# A nanobody against the formate dehydrogenase F4B subunit

A glycine marks this site on the formate dehydrogenase F4B subunit from Hyphomicrobiales. It sits in a short loop between helices, where its lack of a side chain lets a binder approach the backbone closely.

Target sequence: MSSDDAEADAFLAFVERIASFDTRLSQLQAAILAAAHLDLAHDTRSFANKLGVSHALVLRELTELEMLGDLLAITRRDARTLRTHYELTADGKRLLTGPSEA

Starting nanobody: EVQLLESGGGLVQPGGSLRLSCAASGFDFGDFGMSWVRQAPGKGPEWVSGINADGSNTYYARSVEGRFTISRDNSKNTLYLQMNSLRAEDTAVYYCAKTLLLDRRSIHYEIFHRGQGTLVTVSS

Co-folded model of the target and the binder:
């Protein structure tokens, strides 16, 4: 197994863990958060290109993720292309490290 | 509810050609990247080729580059693999998979979303 295969498997395992921590998240929404945390993508077009999904799907999933309220913040929108830039909030970063002690 | 059905496999002599098809249903096919993965008897799965959602980018393992061509027709929800110059080492069960393509390297697939496979045997 090459190191690229191991990195891809680790990314997918990370996505599945995030989705298990917050059952409101779709798997693609968990992937959006994971990619932001790992500095793989911080906007909808970059995410769509890196994950091979349509930009329209990413925009729809991001809108739903934003409506949850506190995991991700929009930093800029391009009105002509709809390319939307975002970053994790403090609560989003906390989710990615897993549940803390009660 | 995701269903993927591969077809087009068979017995072919070395140097021959086959075209595989994968009929997709149960999801918005044009929104997702797709891959072909193969598994030879007694071996682990090997990623073969990938294509992004709108078909504008294609990717190939080194072992098949120049011989295989991946394509898709989103109006028919169908994925294709044209296999030319087949070799004995191409013998395997071929699966299509709904995949996430990390950074265009397309080196993984989602196991939950693959079909039952179609057998390709390359033999004299």
């Amino acid at each position: 197994m090459s190191s690229d295969d191991a990195e891809a498997d680790a990314f997918l395992a990370f996505v599945e863990r995030i989705a298990s921590f917050d059952t409101r998240l779709s798997q693609l929404q968990a992937a959006i958060l994971a990619a932001a945390h790992l500095d793989l993508a911080h906007d909808t077009r970059s995410f769509a290109n890196k994950l091979g999904v349509s930009h329209a799907l990413v925009l729809r999933e991001l809108t739903e993720l934003e409506m949850l309220g506190d995991l991700l913040a929009i930093t800029r929108r391009d009105a002509r292309t709809l390319r939307t830039h975002y970053e994790l909030t403090a609560d989003g970063k906390r989710l990615l490290t897993g549940p803390s002690e009660a | 509810e995701v269903q993927l059905l591969e077809s087009g496999g068979g017995l072919v002599q070395p140097g021959g050609s086959l075209r595989l098809s994968c009929a997709a249903s149960g999801f918005d096919f044009g929104d997702f990247g797709m891959s072909w993965v193969r598994q030879a008897p007694g071996k682990g799965p090997e990623w073969v080729s990938g294509i992004n959602a709108d078909g504008s980018n294609t990717y190939y393992a080194r072992s098949v580059e120049g011989r295989f061509t991946i394509s898709r027709d989103n109006s028919k929800n169908t994925l294709y693999l044209q296999m030319n110059s087949l070799r004995a080492e191409d013998t395997a069960v071929y699966y299509c998979a709904k995949t996430l393509l990390l950074d265009r390297r397309s080196i993984h697939y989602e196991i939950f979303h693959r079909g039952q496979g179609t057998l390709v045997t390359v033999s004299s």

The structures and binding outcomes here are predictions, with no experimental measurements behind them. Numbering runs sequentially along each chain, without an antibody scheme. Every mutation falls in the nanobody's binding loops, CDR1 to CDR3, and each design is compared with the parent sequence, the best so far.

## CDR1 and the target's glycine loop

Q: Binder Asp31 hydrogen-bonds to target Ser54, touches Leu57 and forms a salt bridge with Arg60, while binder Leu102 rests on target Ala8 and Phe11. What happens on mutating aspartate 31 to asparagine and leucine 102 to isoleucine?

A: Predicted affinity is lower, and no reliable bound structure emerges. Either the lost charge or the altered branching could be responsible.

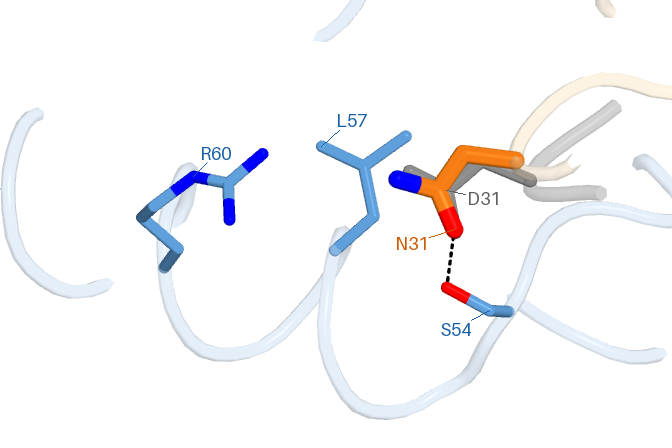
Aspartate 31 to asparagine, with the old side chain gray, the new one orange, and target Ser54, Leu57 and Arg60 blue. These views use one predicted model apiece and draw its polar contacts as dashes; the text goes by what most predictions agree on, which may be fewer bonds.

Q: Binder Gly33 shares a backbone hydrogen bond with target Gly52, and binder Phe112 has no steady partner. How about glycine 33 to alanine with phenylalanine 112 to leucine?

A: The pair is predicted to boost binding and joins the parent sequence. Ala33 nestles against target Gly52, and Leu112 grazes target Gln27. The added methyl may improve the fit, though neither mutation is tested alone.

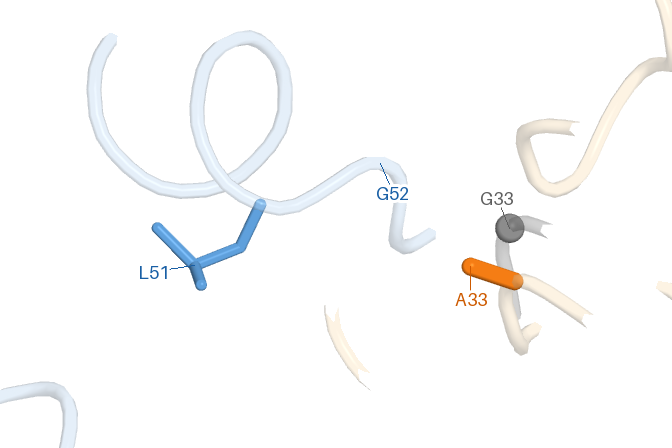
Glycine 33 to alanine, beside target Leu51 and Gly52.

Q: What does aspartate 31 to histidine do on its own, replacing the residue that meets target Ser54, Leu57 and Arg60?

A: It is predicted to diminish binding, and the nanobody's placement becomes uncertain. A bulkier, mostly neutral ring probably cannot replace a carboxylate facing arginine.

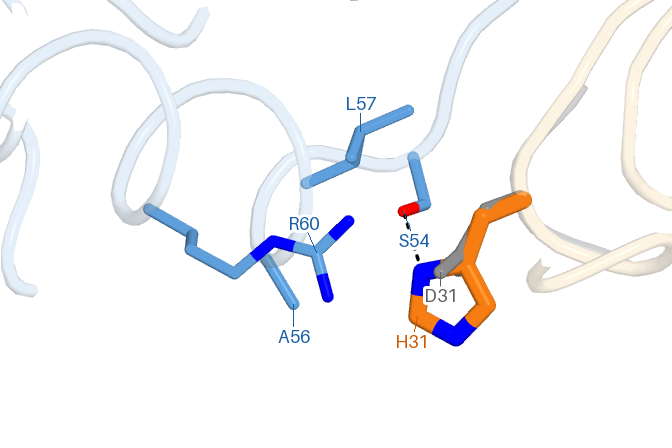
Aspartate 31 to histidine, with target Ser54, Ala56, Leu57 and Arg60.

## The Leu57 patch and the target's first helix

Q: Binder Phe32 touches target Leu57, while binder Ser106 and Glu110 lack steady contacts. What follows from phenylalanine 32 to tryptophan, serine 106 to arginine and glutamate 110 to tyrosine?

A: Predicted affinity is higher, and all three carry forward. Trp32 spans target Leu28, Val53 and Leu57, Arg106 pairs with target Asp5, and Tyr110 covers target Leu12, Val15 and Glu16. Binder Arg104 also gains a salt bridge, though binder Leu100 and Leu102 lose some packing. Broader hydrophobic coverage and complementary charge may both contribute.

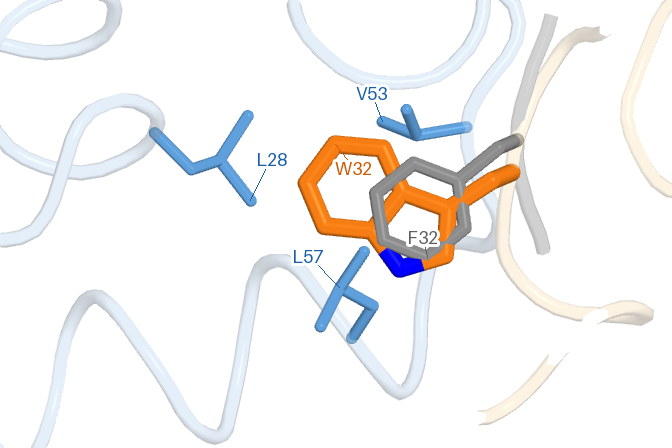
Phenylalanine 32 to tryptophan, among target Leu28, Val53 and Leu57.

Q: Binder Arg104 now pairs with target Glu7, and binder Tyr109 brushes target Leu12. What about arginine 104 to serine with tyrosine 109 to tryptophan?

A: Predicted affinity is about the same, so the parent sequence stays. Ser104 only skims target Asp4 and Lys50, and Trp109 remains peripheral. The salt bridge seems dispensable.

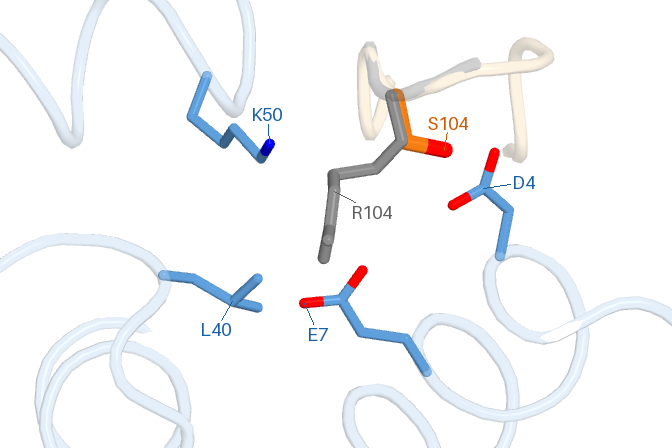
Arginine 104 to serine, near target Asp4, Glu7, Leu40 and Lys50.

## Around target Gly52, Gln27 and Arg60

Q: Binder Asn52 lies against target Gly52, and binder Leu112 against target Gln27. How do asparagine 52 to glycine and leucine 112 to arginine fare?

A: Predicted affinity is much lower. The new glycine hardly reaches the target loop, while Arg112 still meets target Gln27. Lost packing and a more flexible CDR2 are plausible causes, but the added charge may matter too.

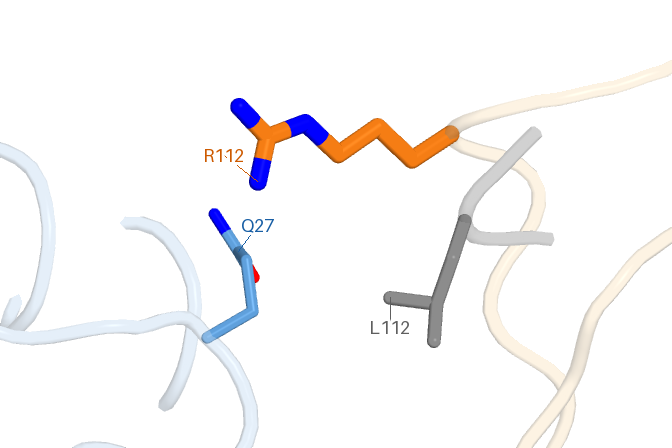
Leucine 112 to arginine, beside target Gln27.

Q: Binder Asp28, like Asp31, forms a salt bridge with target Arg60. What comes of aspartate 28 to threonine?

A: Predicted binding is essentially unchanged, and the mutation is not kept. Thr28 has no lasting target contact, but binder Asp31 may satisfy the arginine well enough alone.

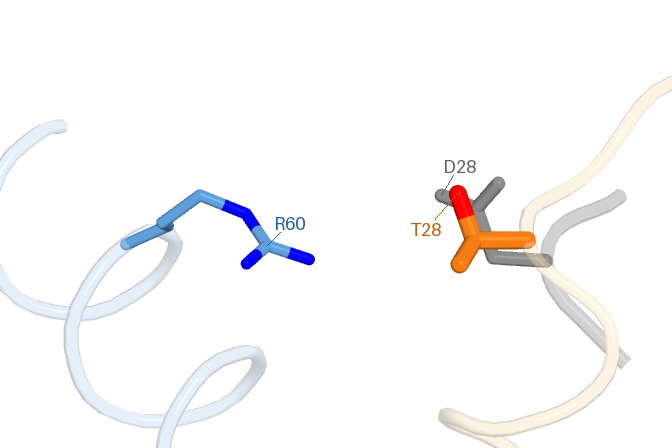
Aspartate 28 to threonine, with target Arg60.

## Binder position 32 and its surroundings

Q: Binder Trp32 covers target Leu28, Val53 and Leu57, and binder Arg104 pairs with target Glu7. What is the effect of tryptophan 32 to tyrosine with arginine 104 to glycine?

A: Predicted affinity holds roughly level, and the parent sequence remains. Tyr32 retains only target Leu57, and Gly104 has no steady partner. A smaller aromatic ring apparently suffices in this combination.

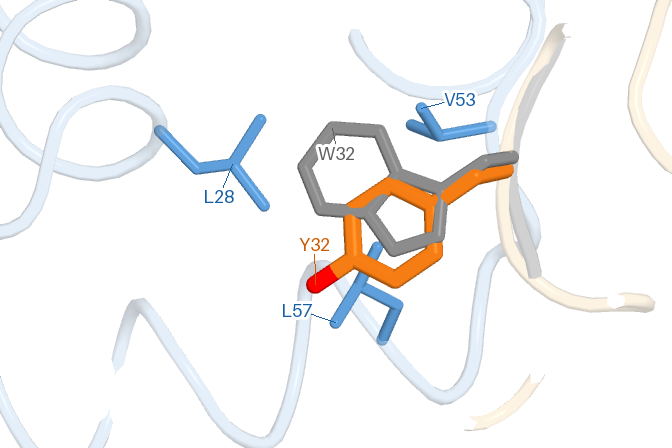
Tryptophan 32 to tyrosine, facing target Leu28, Val53 and Leu57.

Q: With Trp32 on that patch, binder Arg106 pairs with target Asp5, and binder Tyr110 covers target Leu12, Val15 and Glu16. What about tryptophan 32 to phenylalanine, arginine 106 to serine and tyrosine 110 to leucine?

A: Together they are predicted to diminish binding. Phe32 keeps only target Leu57, Ser106 trades the salt bridge for a backbone hydrogen bond, and Leu110 loses target Leu12. Any of these losses could contribute.

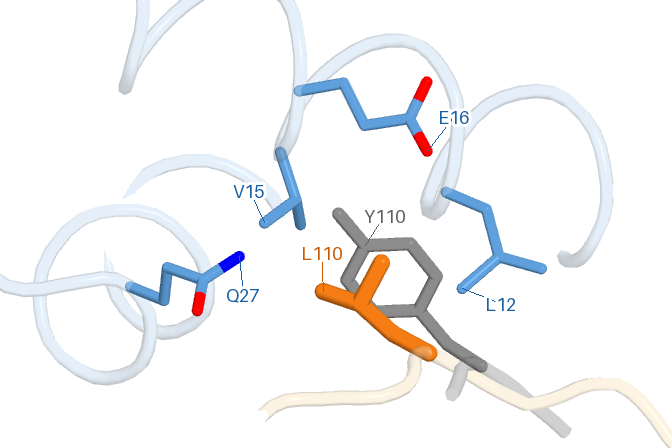
Tyrosine 110 to leucine, with target Leu12, Val15, Glu16 and Gln27.

Q: And tryptophan 32 to leucine alone, replacing the ring over target Leu28, Val53 and Leu57?

A: Predicted affinity drops sharply. Leu32 touches only target Leu57, but so does the tolerated tyrosine, so contacts alone do not explain the gap. The patch probably prefers a flat aromatic face.

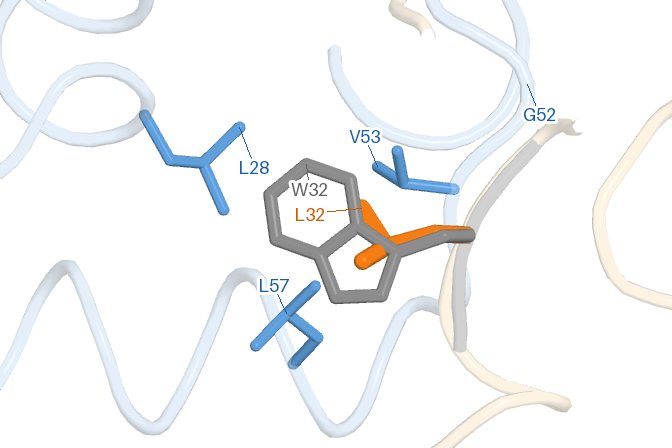
Tryptophan 32 to leucine, near target Leu28, Gly52, Val53 and Leu57.

Q: Binder Asp31 meets target Ser54, Leu57 and Arg60, binder Asn52 touches target Gly52, and binder Leu101 bonds backbone to backbone with target Leu51. What happens with aspartate 31 to arginine, asparagine 52 to glutamate and leucine 101 to histidine?

A: This design has far lower predicted affinity and no dependable pose. Repulsion between Arg31 and target Arg60 is one possible cause.

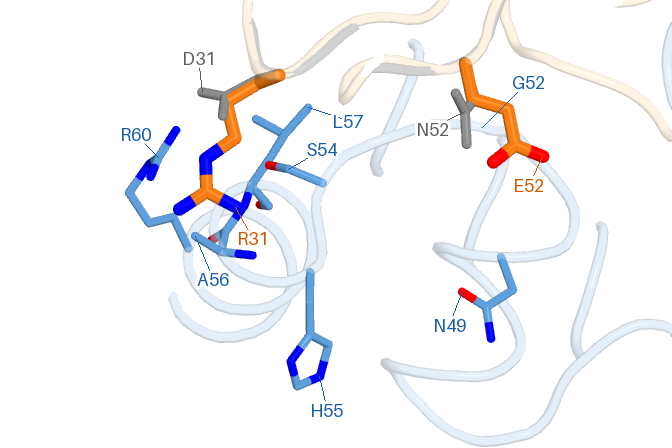
Aspartate 31 to arginine and asparagine 52 to glutamate, overlaid on the parent's pose near target Gly52, Ser54, Leu57 and Arg60.

Q: Beside Trp32 and its patch, binder Ala33 and Leu101 hydrogen-bond to the backbone of target Gly52 and Leu51, respectively. How about tryptophan 32 to valine, alanine 33 to tyrosine and leucine 101 to methionine?

A: The trio is predicted to diminish binding greatly, and the complex cannot be modelled with confidence. Losing the aromatic ring at 32 is a likely contributor.

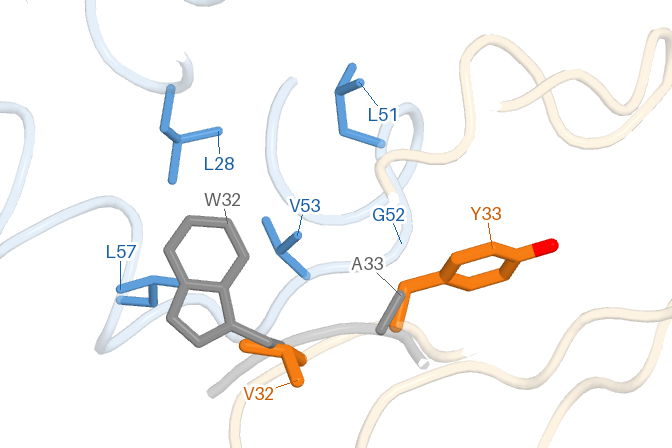
Tryptophan 32 to valine and alanine 33 to tyrosine, with target Leu28, Leu51, Gly52, Val53 and Leu57.

## CDR3 along the target's helices

Q: Binder Arg104 pairs with target Glu7, Tyr110 covers target Leu12, Val15 and Glu16, and Leu112 meets target Gln27. What results from arginine 104 to aspartate, tyrosine 110 to arginine and leucine 112 to lysine?

A: Predicted affinity is lower. Asp104 and Lys112 find no steady partners, and Arg110 keeps only target Glu16. Reduced hydrophobic packing could explain this, as could an acid placed near an acidic helix.

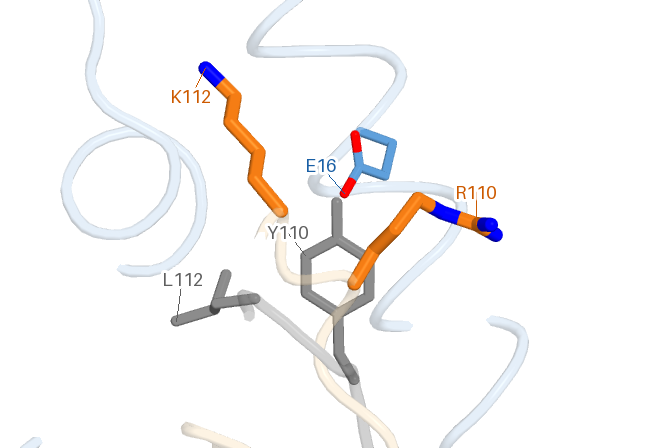
Tyrosine 110 to arginine and leucine 112 to lysine near target Glu16, with the parent overlaid on the new pose.

Q: Binder Asn52, Leu100 and Arg106 contact target Gly52, Leu51 and Asp5, respectively. How do asparagine 52 to threonine, leucine 100 to valine and arginine 106 to tyrosine fare?

A: They are predicted to diminish binding. Thr52 and Val100 keep their partners, while Tyr106 leans on target Asp4 and Glu7. Salt bridges from binder positions 104 and 106 disappear, along with binder Ala33's backbone bond, which may account for the decline.

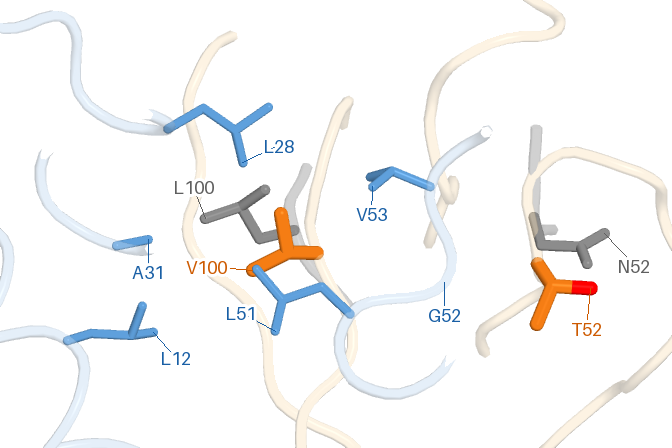
Leucine 100 to valine and asparagine 52 to threonine, near target Leu28, Leu51, Gly52 and Val53.

## Around target Leu51 and Phe11

Q: Binder Gly30 grazes target Ser54, Asn52 touches target Gly52, and Leu101 bonds to target Leu51's backbone. What about glycine 30 to leucine, asparagine 52 to aspartate and leucine 101 to isoleucine?

A: Predicted affinity is lower. All three keep their contacts, and although binder Arg104 loses its salt bridge, earlier designs tolerate that. The contacts leave this result unexplained.

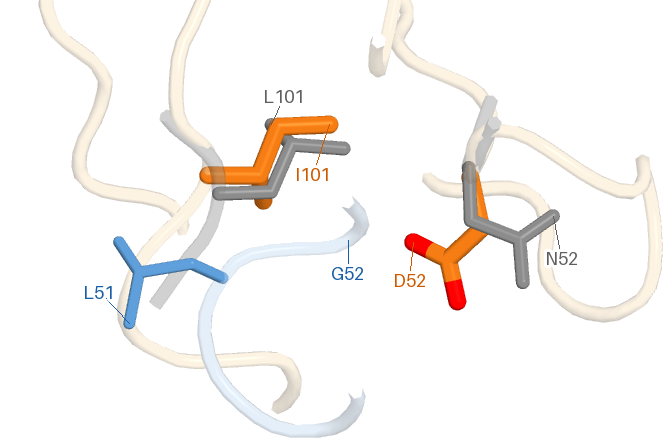
Leucine 101 to isoleucine and asparagine 52 to aspartate, beside target Leu51 and Gly52.

Q: Binder Ala33 both touches target Gly52 and hydrogen-bonds to its backbone. What does alanine 33 to leucine do?

A: It is predicted to boost binding and enters the parent sequence. Leu33 rests on target Gly52, and binder Leu102 regains target Phe11. The backbone bonds from binder positions 33 and 101 drop away, as does Tyr110's contact with target Val15. Fuller nonpolar coverage of the glycine may outweigh those losses.

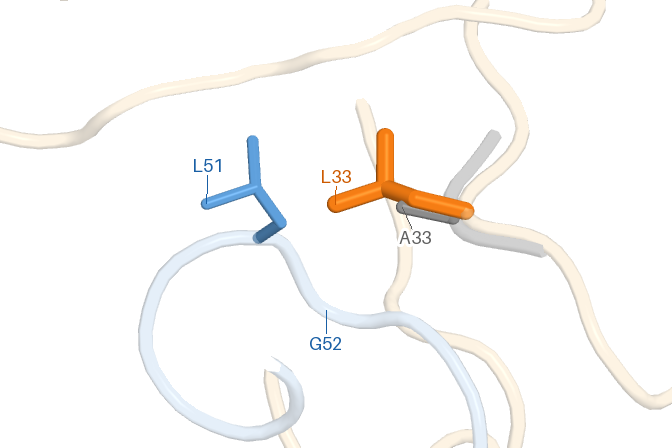
Alanine 33 to leucine, with target Leu51 and Gly52.

Q: Binder Leu33 covers target Gly52, Tyr109 brushes target Leu12, and Tyr110 lies on target Leu12 and Glu16. What follows from leucine 33 to glutamine, tyrosine 109 to isoleucine and tyrosine 110 to threonine?

A: Predicted affinity falls steeply, with no trustworthy bound structure. A polar residue at 33 and a small one at 110 may weaken separate packing sites at once.

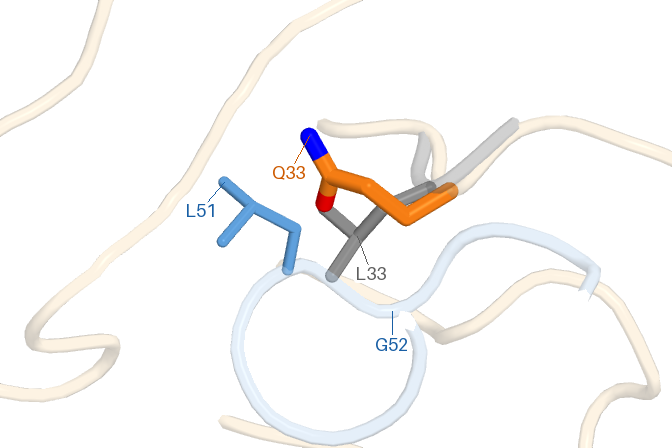
Leucine 33 to glutamine, near target Leu51 and Gly52.

Q: Binder Leu102 sits against target Ala8 and Phe11. How does leucine 102 to tyrosine fare?

A: Predicted affinity is much lower. Tyr102 keeps both partners and adds target Leu40 and Lys50, but binder Arg105 loses target Ser2, and binder Arg106 and His108 lose their bonds to target Asp9. The larger ring probably shifts the rest of CDR3.

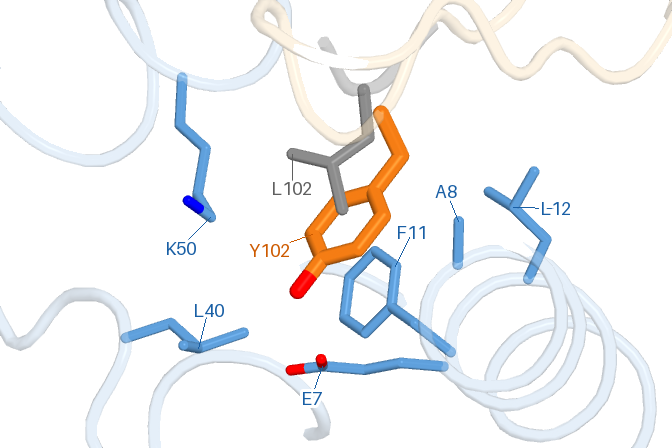
Leucine 102 to tyrosine, among target Ala8, Phe11, Leu40 and Lys50.

Q: Binder Leu101 now only skims target Lys50 and Leu51. What comes of leucine 101 to tyrosine?

A: The mutation is predicted to diminish binding. Tyr101 is just as marginal a contact, while binder Arg105 loses target Ser2. An effect on loop shape is possible, but the contacts say little.

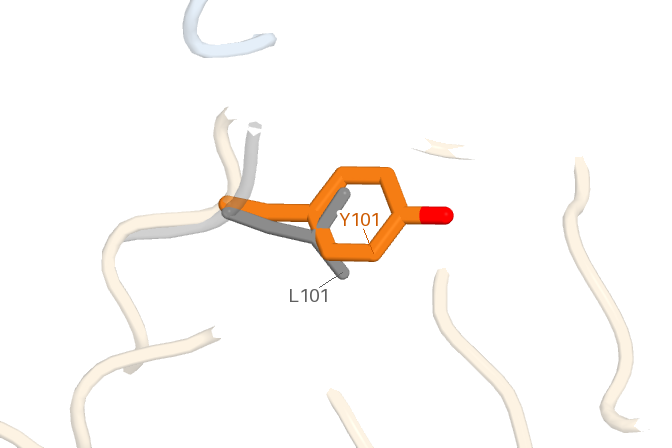
Leucine 101 to tyrosine, with no target residue close enough to draw.

## The whole interface

The best design overall: EVQLLESGGGLVQPGGSLRLSCAASGFDFGDWLMSWVRQAPGKGPEWVSGINADGSNTYYARSVEGRFTISRDNSKNTLYLQMNSLRAEDTAVYYCAKTLLLDRRRIHYYILHRGQGTLVTVSS

It carries phenylalanine 32 to tryptophan, glycine 33 to leucine, serine 106 to arginine, glutamate 110 to tyrosine and phenylalanine 112 to leucine. Its predicted affinity is far higher than the starting nanobody's, and its interface is confidently modelled.

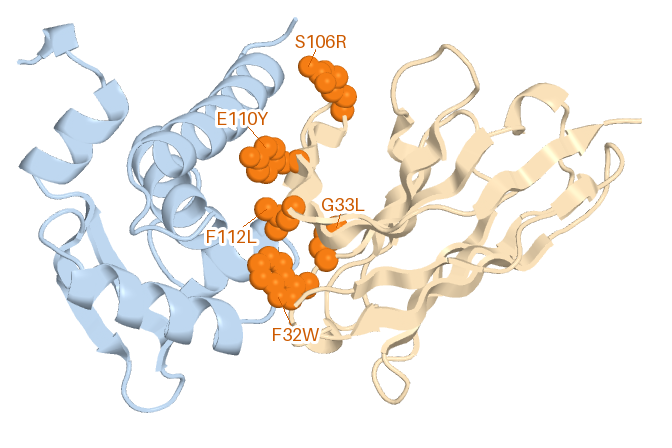
The final complex, with the target pale blue, the binder pale orange and side chains that differ from the start as orange spheres.

Around the target's glycine loop, the predictions favor a binder with aspartate at 31 facing target Ser54 and Arg60, a large aromatic at 32 on the Leu57 patch, and leucine at 33 over target Gly52. Binder Asn52 looks worth keeping, though it is only replaced alongside other mutations.

Along the target's first helix, they favor leucine at 102 against Ala8 and Phe11. Arginine at 106 near target Asp5 and Asp9 and tyrosine at 110 over target Leu12 and Glu16 also look useful, on evidence from combined mutations. The salt bridges from binder positions 28 and 104 appear optional.

The predictions argue against removing the acid at 31, putting an aliphatic residue at 32, or placing tyrosine at 101 or 102, even where the bigger side chain touches more of the target.